The target is 7,8-dihydroneopterin aldolase from an unclassified Synechococcus: MSQTRLVLRGLSFHAHHGYRPEEALLGARFVVDVELQLALVPQEDDLAHTVDYAQVYEAVREEVTQQRYRLIETLADRIAERLWQSYPQVEALTVRVHKPQAPLPGLFDDVYVEIVRHRSSNS

The starting antibody Fv, numbered sequentially along each chain: VH: QVQLVQSGAEVKKPGSSVKVSCKASGYTFSKYFIHWVRQAPGQGLEWMGEIIALFRRLDYNQRFKGRVTITADESTSTAYMELSSLRSEDTAVYYCARAEDSYYGSLDIWGQGTLVTVSS VL: DIVMTQTPLSLSVTPGQPASISCRSSQSIQVDDIFTFLHWYLQKPGQSPQLLIYEASKRFSGVPDRFSGSGSGTDFTLKISRVEAEDVGVYYCMQSFTIPPTFGQGTKLEIK

Predicted complex (target, then binder):
Amino acid sequence: MSQTRLVLRGLSFHAHHGYRPEEALLGARFVVDVELQLALVPQEDDLAHTVDYAQVYEAVREEVTQQRYRLIETLADRIAERLWQSYPQVEALTVRVHKPQAPLPGLFDDVYVEIVRHRSSNS
Amino acid sequence: QVQLVQSGAEVKKPGSSVKVSCKASGYTFSKYFIHWVRQAPGQGLEWMGEIIALFRRLDYNQRFKGRVTITADESTSTAYMELSSLRSEDTAVYYCARAEDSYYGSLDIWGQGTLVTVSS
Amino acid sequence: DIVMTQTPLSLSVTPGQPASISCRSSQSIQVDDIFTFLHWYLQKPGQSPQLLIYEASKRFSGVPDRFSGSGSGTDFTLKISRVEAEDVGVYYCMQSFTIPPTFGQGTKLEIK
Repeated sequence: MSQTRLVLRGLSFHAHHGYRPEEALLGARFVVDVELQLALVPQEDDLAHTVDYAQVYEAVREEVTQQRYRLIETLADRIAERLWQSYPQVEALTVRVHKPQAPLPGLFDDVYVEIVRHRSSNS
Repeated sequence: QVQLVQSGAEVKKPGSSVKVSCKASGYTFSKYFIHWVRQAPGQGLEWMGEIIALFRRLDYNQRFKGRVTITADESTSTAYMELSSLRSEDTAVYYCARAEDSYYGSLDIWGQGTLVTVSS
Repeated sequence: DIVMTQTPLSLSVTPGQPASISCRSSQSIQVDDIFTFLHWYLQKPGQSPQLLIYEASKRFSGVPDRFSGSGSGTDFTLKISRVEAEDVGVYYCMQSFTIPPTFGQGTKLEIK
């Protein structure tokens, strides 16, 4: 049996997350990656058990753009929790929230947080 | 029911330290900030610092630079605030309070307060 | 630090009459007309503070509807439409926009 992984990579938004007041006022670009590991379902024409990626995108967009958090860890946790609760067929998920414009001294490409969850059903 | 229960009142001498505990119940302790706020007799409220255990994030009011240490123990759902090098002006009621990092940052649940008296 | 200034510092009200408390921040504590980082607390005599209003205008669970909040930018108001004896205490505004969060000086409400 094969495994299915649904990936939404590089979802880019303007939002106002951050600890500093200038971040709240100006906003910044945030990038979200979502990886969903699906349980195998041996069905010929019944693909209705797959996850609708348009709904996943909209859930992520809502969490990123309609809320403000001081910590990107909180944002990542909220996205992960919402997807986890909405899709019980998902065996594992990874959520990454990138903040490439993090207010750090020096040169760097990216800063991100990663949340990984697994269902503990098989023991 | 959600509540925060603090340790009892303390009398301390100048130069010593005090450690106040704040035990949480009725919610997932590690996912919320615990803030520390103090109130000197007859005075207003002064924020001291915060911690969120899940992400191991903390911050302090720079006014207390080097004197305050905030910790959390997830296994007991208890936050601690330790204030060192005590002076008479540190006499106050010390509160812990809970906040979600989401959209409002408000302090929705408060402990009962711990009176710390610093006298020679 | 953002300075929060309350007026009046003391207020004496006949039961059943309205009361109004002002809070002003030294800079805007609102983002995009969507997020407002201003909260109101009541500290009754001998008690811990309790949350009344969050995000300028939203009543916390269990708070009577005679309490209302309004304002934007730097200017905020807490109103009590009909003061009752249980409303006695000190009212504080707080901003949570920046670290450190800061409180107003407090407004003592008394019944005359």

All structures and effects on binding described here are computed by a model rather than measured.

What happens when heavy I52M, heavy R57W and light V31F are made together? They are predicted to impair binding, so the starting design remains the template, the best design so far on which each trial builds. Heavy R57 lies against target L71 and forms a salt bridge with target E73, a pairing tryptophan cannot make. Heavy I52 grazes target L71, and light V31 rests on target A24. Lost charge or added bulk may be responsible, but the variant cannot be placed reliably.

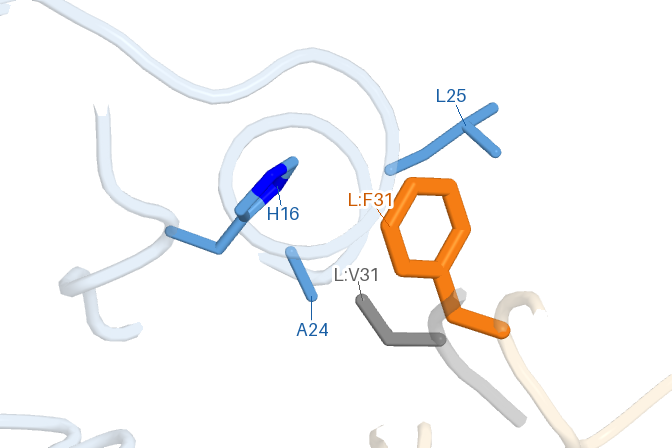
Light V31F near target H16, A24 and L25, with the old side chain gray, the new one orange and target residues blue. In every panel, a dashed line is a polar contact in that particular model; the text goes by what most predictions agree on, which may be fewer bonds.

How do heavy K31R, heavy G105D and light V31I fare? The modelled interface improves, and this variant becomes the template. Heavy R31 keeps the lysine's salt bridge to target D77. Heavy D105 pairs with target R70, while heavy D101 gives up its own bridge to that arginine. Light I31, one carbon larger than valine, extends its packing from target A24 to H16 and L25. Either gain could explain the result.

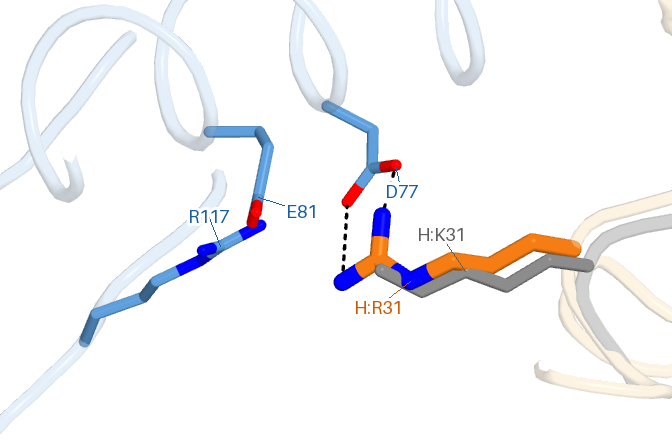
Heavy K31R beside target D77, E81 and R117.

What about heavy L58V, heavy D101G and light F37Y? This variant is a far poorer predicted binder and is dropped. In the template, heavy D101 packs against target Y69 and T74 and hydrogen-bonds to T74 and the backbone of R70 and L71. Heavy L58 only brushes target Y19, and light F37 leans on target R68. Removing the aspartate side chain seems the likeliest cause, though there is no dependable structure to confirm it.

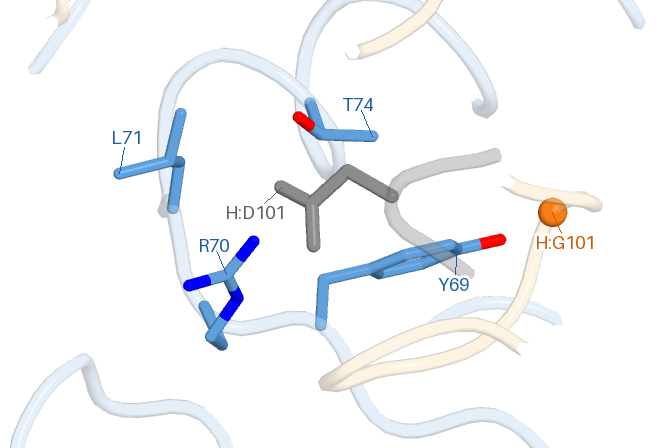
Heavy D101G, laid onto the earlier design's pose, with target Y69, R70, L71 and T74.

What follows from pairing heavy S102R with heavy D105L? The calculation disfavors the pair, and the template stands. Leucine cannot keep the salt bridge from heavy D105 to target R70, and arginine needs much more room than the serine lying against target Y69. With the variant's position uncertain, neither substitution can be singled out.

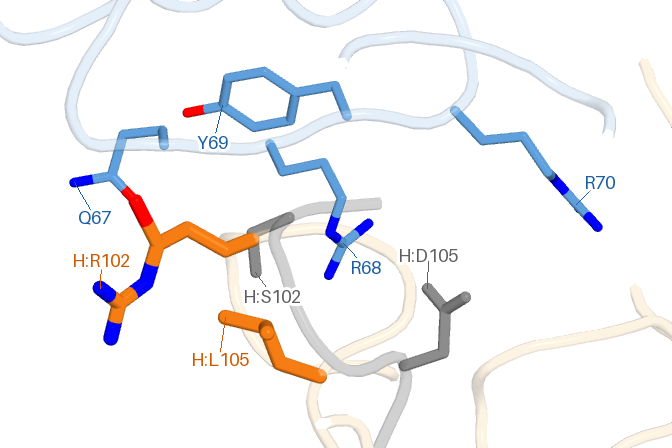
Heavy S102R and D105L with target Q67, R68, Y69 and R70.

How does the complex respond to heavy Y104Q, light I34L and light T98D? They are predicted to stabilize it, and all three are carried forward. Heavy Q104 grazes target Q67 and R68, and light L34 grazes target H16, where their predecessors made no lasting contact. Light D98 rests on target P21 as threonine did. The benefit may be indirect, since heavy R31 gains a backbone hydrogen bond with target R78 and light F35 now reaches target Q66.

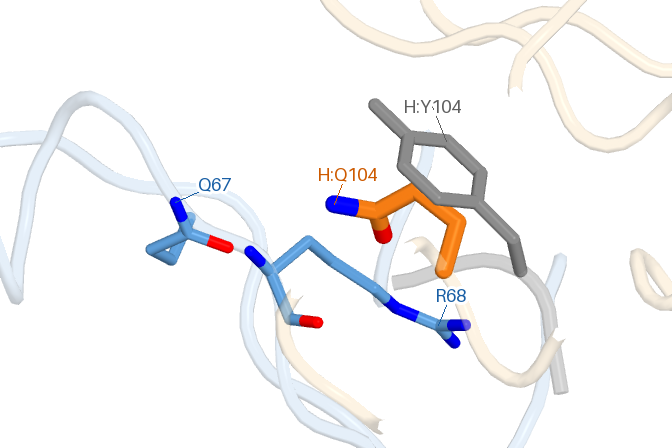
Heavy Y104Q next to target Q67 and R68.

What do heavy D105K and light I99G do? They are predicted to impair binding severely and are discarded. Lysine puts a positive charge where aspartate paired with target R70, so repulsion is plausible. Glycine also removes a side chain that just reached the same arginine, and it may loosen its loop. The model finds no trustworthy arrangement in which to check either idea.

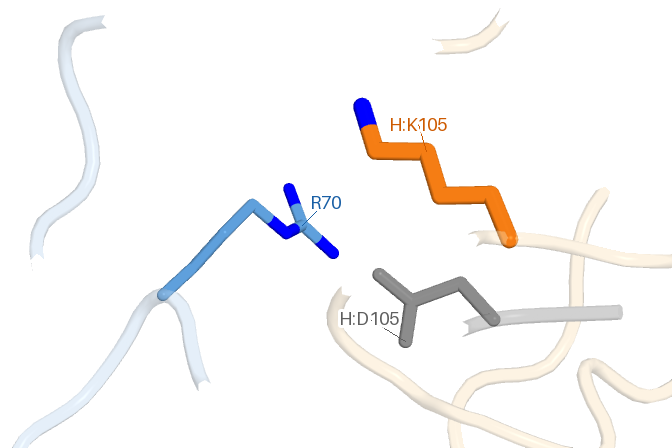
Heavy D105K with target R70.

Where do heavy D101P, Q104Y and D105A lead? The modelled interface deteriorates sharply, leaving the template unchanged. Heavy D101 by now pairs with target R78 while lying against Y69, and heavy D105 pairs with target R70, so two salt bridges lose their acids at once. The variant has no reliable placement, but that loss, perhaps with proline's rigidity, seems more important than restoring tyrosine at the peripheral heavy position 104.

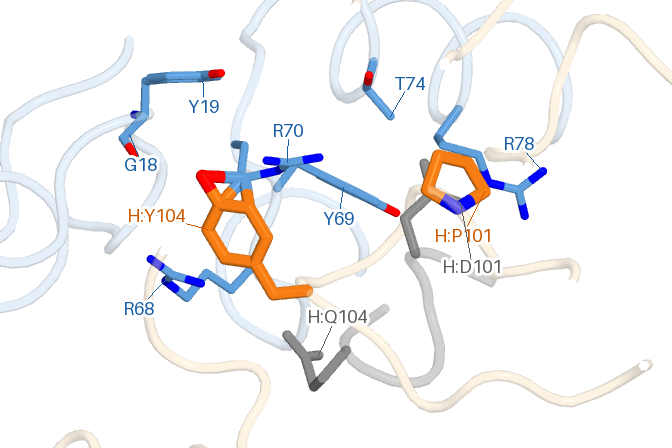
Heavy D101P and Q104Y among target residues including Y19, R68, Y69, R70 and R78.

What is the effect of heavy L54K with heavy D101Y? The result is a better predicted binder and the new template. Leucine hardly reached target D77, whereas heavy K54 lies against it and forms a salt bridge. Heavy Y101 trades the aspartate's bridge for broader packing across target Y69, T74 and R78. Heavy Y32 gains a hydrogen bond to target R78, and heavy F55 gains contact with target D77. Together these gains apparently outweigh the losses, which include the bridge from heavy D105 to target R70.

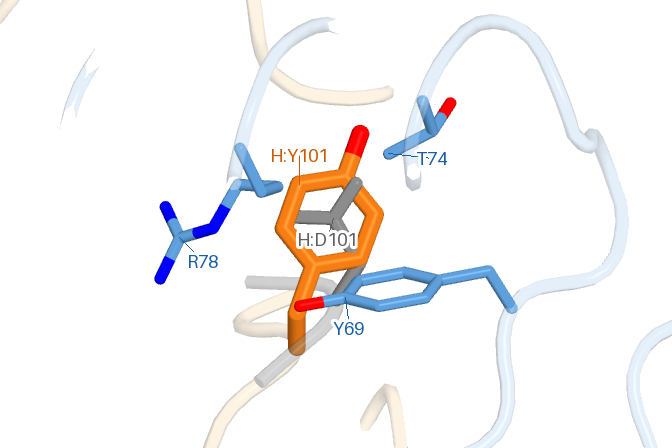
Heavy D101Y against target Y69, T74 and R78.

How do heavy R31E, heavy K54H and light I31Q compare? They are strongly disfavored by the calculation and are not kept. In the template, heavy R31 bridges to target D77 and E81, and heavy K54 also bridges to D77. Glutamate would face these acids with a like charge, and histidine is mostly neutral. Glutamine brings a polar group to where light I31 meets target H16 and A24. Charge mismatch is a reasonable inference, although the variant's placement is unresolved.

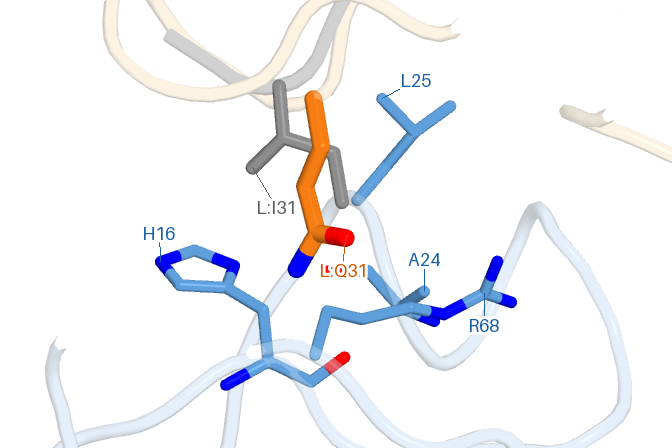
Light I31Q, superimposed on the earlier design's pose, with target H16, A24, L25 and R68.

What if the substitutions are heavy R31K, heavy S102T and light I31Y? They are predicted to destabilize the complex greatly, so the template stays. Heavy K31 holds target D77 but loses E81, which arginine's broader charged group also reached, and heavy K54 and F55 stop packing against target D77. Yet heavy T102 settles on target Q67, light Y31 adds target L25, and heavy D105 regains target R70. Weaker coverage of the acidic helix may matter, but the contacts do not explain so large a drop.

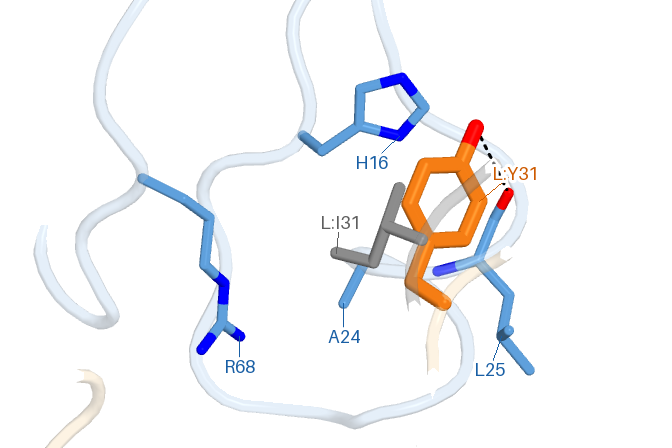
Light I31Y near target H16, A24, L25 and R68.

What comes of heavy R31N, F55N and D105E? This trial yields a poorer predicted binder, which is set aside. Heavy N31 loses the salt bridges to target D77 and E81. Heavy N55 only skims target E73, where phenylalanine covered E73, T74 and D77. The longer heavy E105 does bridge to target R70, but this apparently cannot offset what the two short, neutral side chains give up.

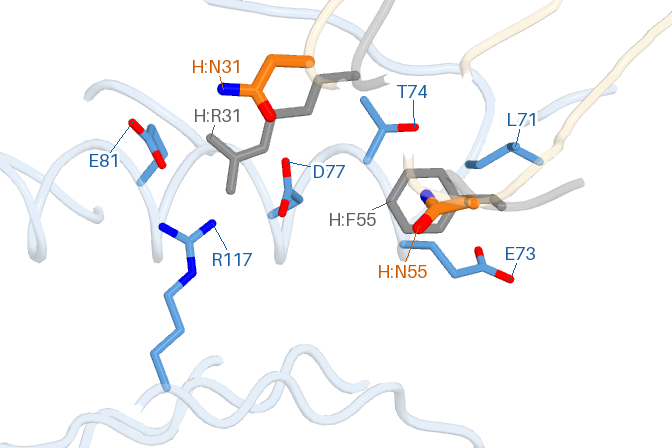
Heavy R31N and F55N with target residues including E73, T74, D77 and E81.

Which way do heavy T28S, Y101D and S102R move the design? They are predicted to improve binding and enter the template. Heavy D101 gives up the tyrosine's wider packing but keeps target Y69 and recovers the salt bridge to target R78. Heavy R102 reaches a new partner, target E63, whereas serine merely brushed Q67 and R78. Heavy position 28 makes no lasting contact either way. S102R was disfavored earlier alongside heavy D105L, which shows why a combined result cannot be assigned to each substitution.

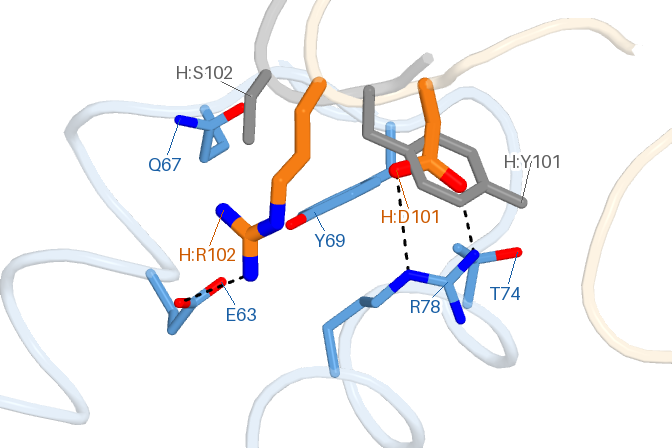
Heavy Y101D and S102R with target E63, Q67, Y69, T74 and R78.

How about heavy D59I, light F35N and light D98P? The modelled interface deteriorates, and none is retained. Isoleucine cannot make the hydrogen bond from heavy D59 to target Y19. Light N35 touches only target R68, where the aromatic ring spanned Q66 through R68, while light P98 preserves the contact with target P21. Light F97 picks up new contacts, but these seem insufficient to cover the losses.

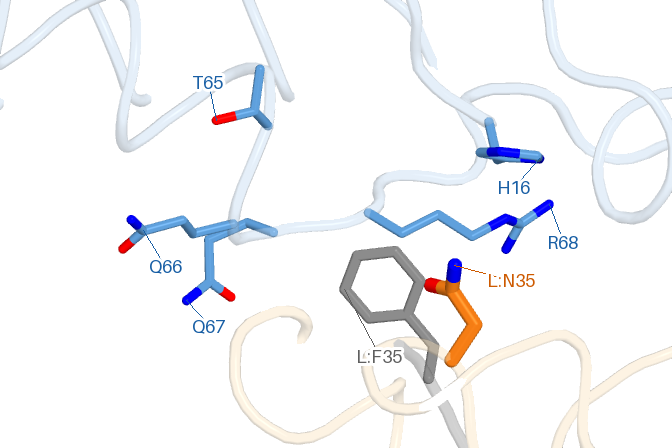
Light F35N beside target H16, T65, Q66, Q67 and R68.

What results from heavy I34L, light I29V and light I99P? Predicted binding is essentially unchanged, and the template is kept. The first two positions make no steady contact before or after. Light P99 rests on target Y19, whereas isoleucine grazed target R70, and heavy R57 exchanges its contact with target Y19 for a salt bridge to E73. These shifts may simply balance.

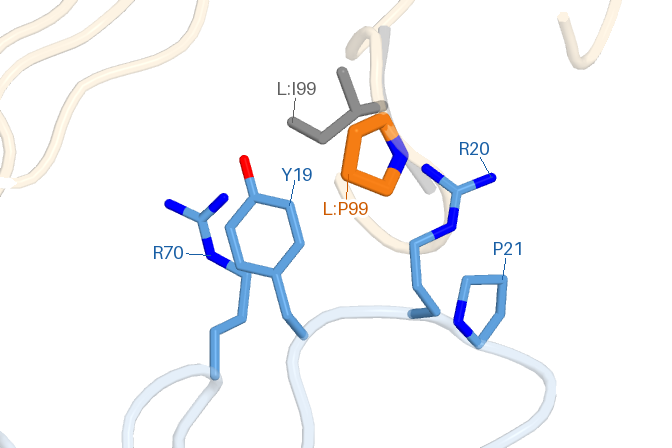
Light I99P with target Y19, R20, P21 and R70.

The best design overall, a far better predicted binder than the start, comes from the trial of heavy T28S, Y101D and S102R: VH: QVQLVQSGAEVKKPGSSVKVSCKASGYSFSRYFIHWVRQAPGQGLEWMGEIIAKFRRLDYNQRFKGRVTITADESTSTAYMELSSLRSEDTAVYYCARAEDRYQDSLDIWGQGTLVTVSS VL: DIVMTQTPLSLSVTPGQPASISCRSSQSIQIDDLFTFLHWYLQKPGQSPQLLIYEASKRFSGVPDRFSGSGSGTDFTLKISRVEAEDVGVYYCMQSFDIPPTFGQGTKLEIK

It differs from the start by heavy T28S, K31R, L54K, S102R, Y104Q and G105D, and light V31I, I34L and T98D.

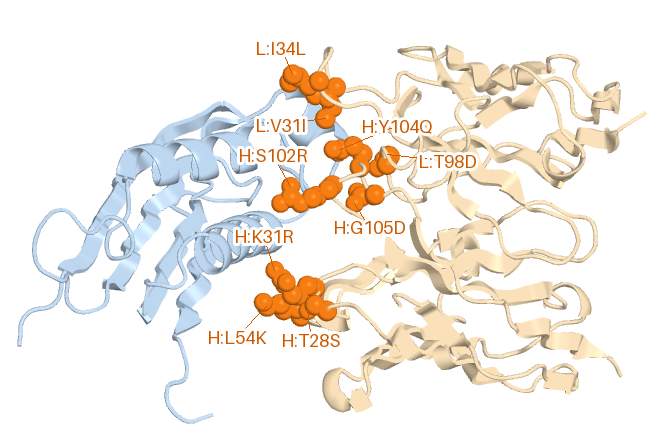
The whole final complex, with the target pale blue, the binder pale orange and side chains that differ from the start as orange spheres.

Against this target, the predictions favor a heavy chain that matches charge locally. Positive side chains suit the acidic helices, with heavy R31 facing target D77 and E81, heavy K54 facing D77 and heavy R102 facing E63. Acids suit the target's arginines, with heavy E50 and D105 at R70 and heavy D101 at R78, although tyrosine also serves at heavy 101. Heavy E50 and D59 supply hydrogen bonds to target Y19.

Around these polar contacts, the predictions favor broad packing. Heavy F33, F55 and R57 cover the target's stretch from R70 to D77, light F35 and F37 cover its Q66 to R68 loop, and light I31 and F97 meet its H16 to L25 region. The substitutions to avoid, all judged in combinations, are those that reverse or remove the matched charges, put glycine or proline at heavy 101, remove the hydrogen bond at heavy 59, or shrink heavy F55 or light F35 to a small polar residue.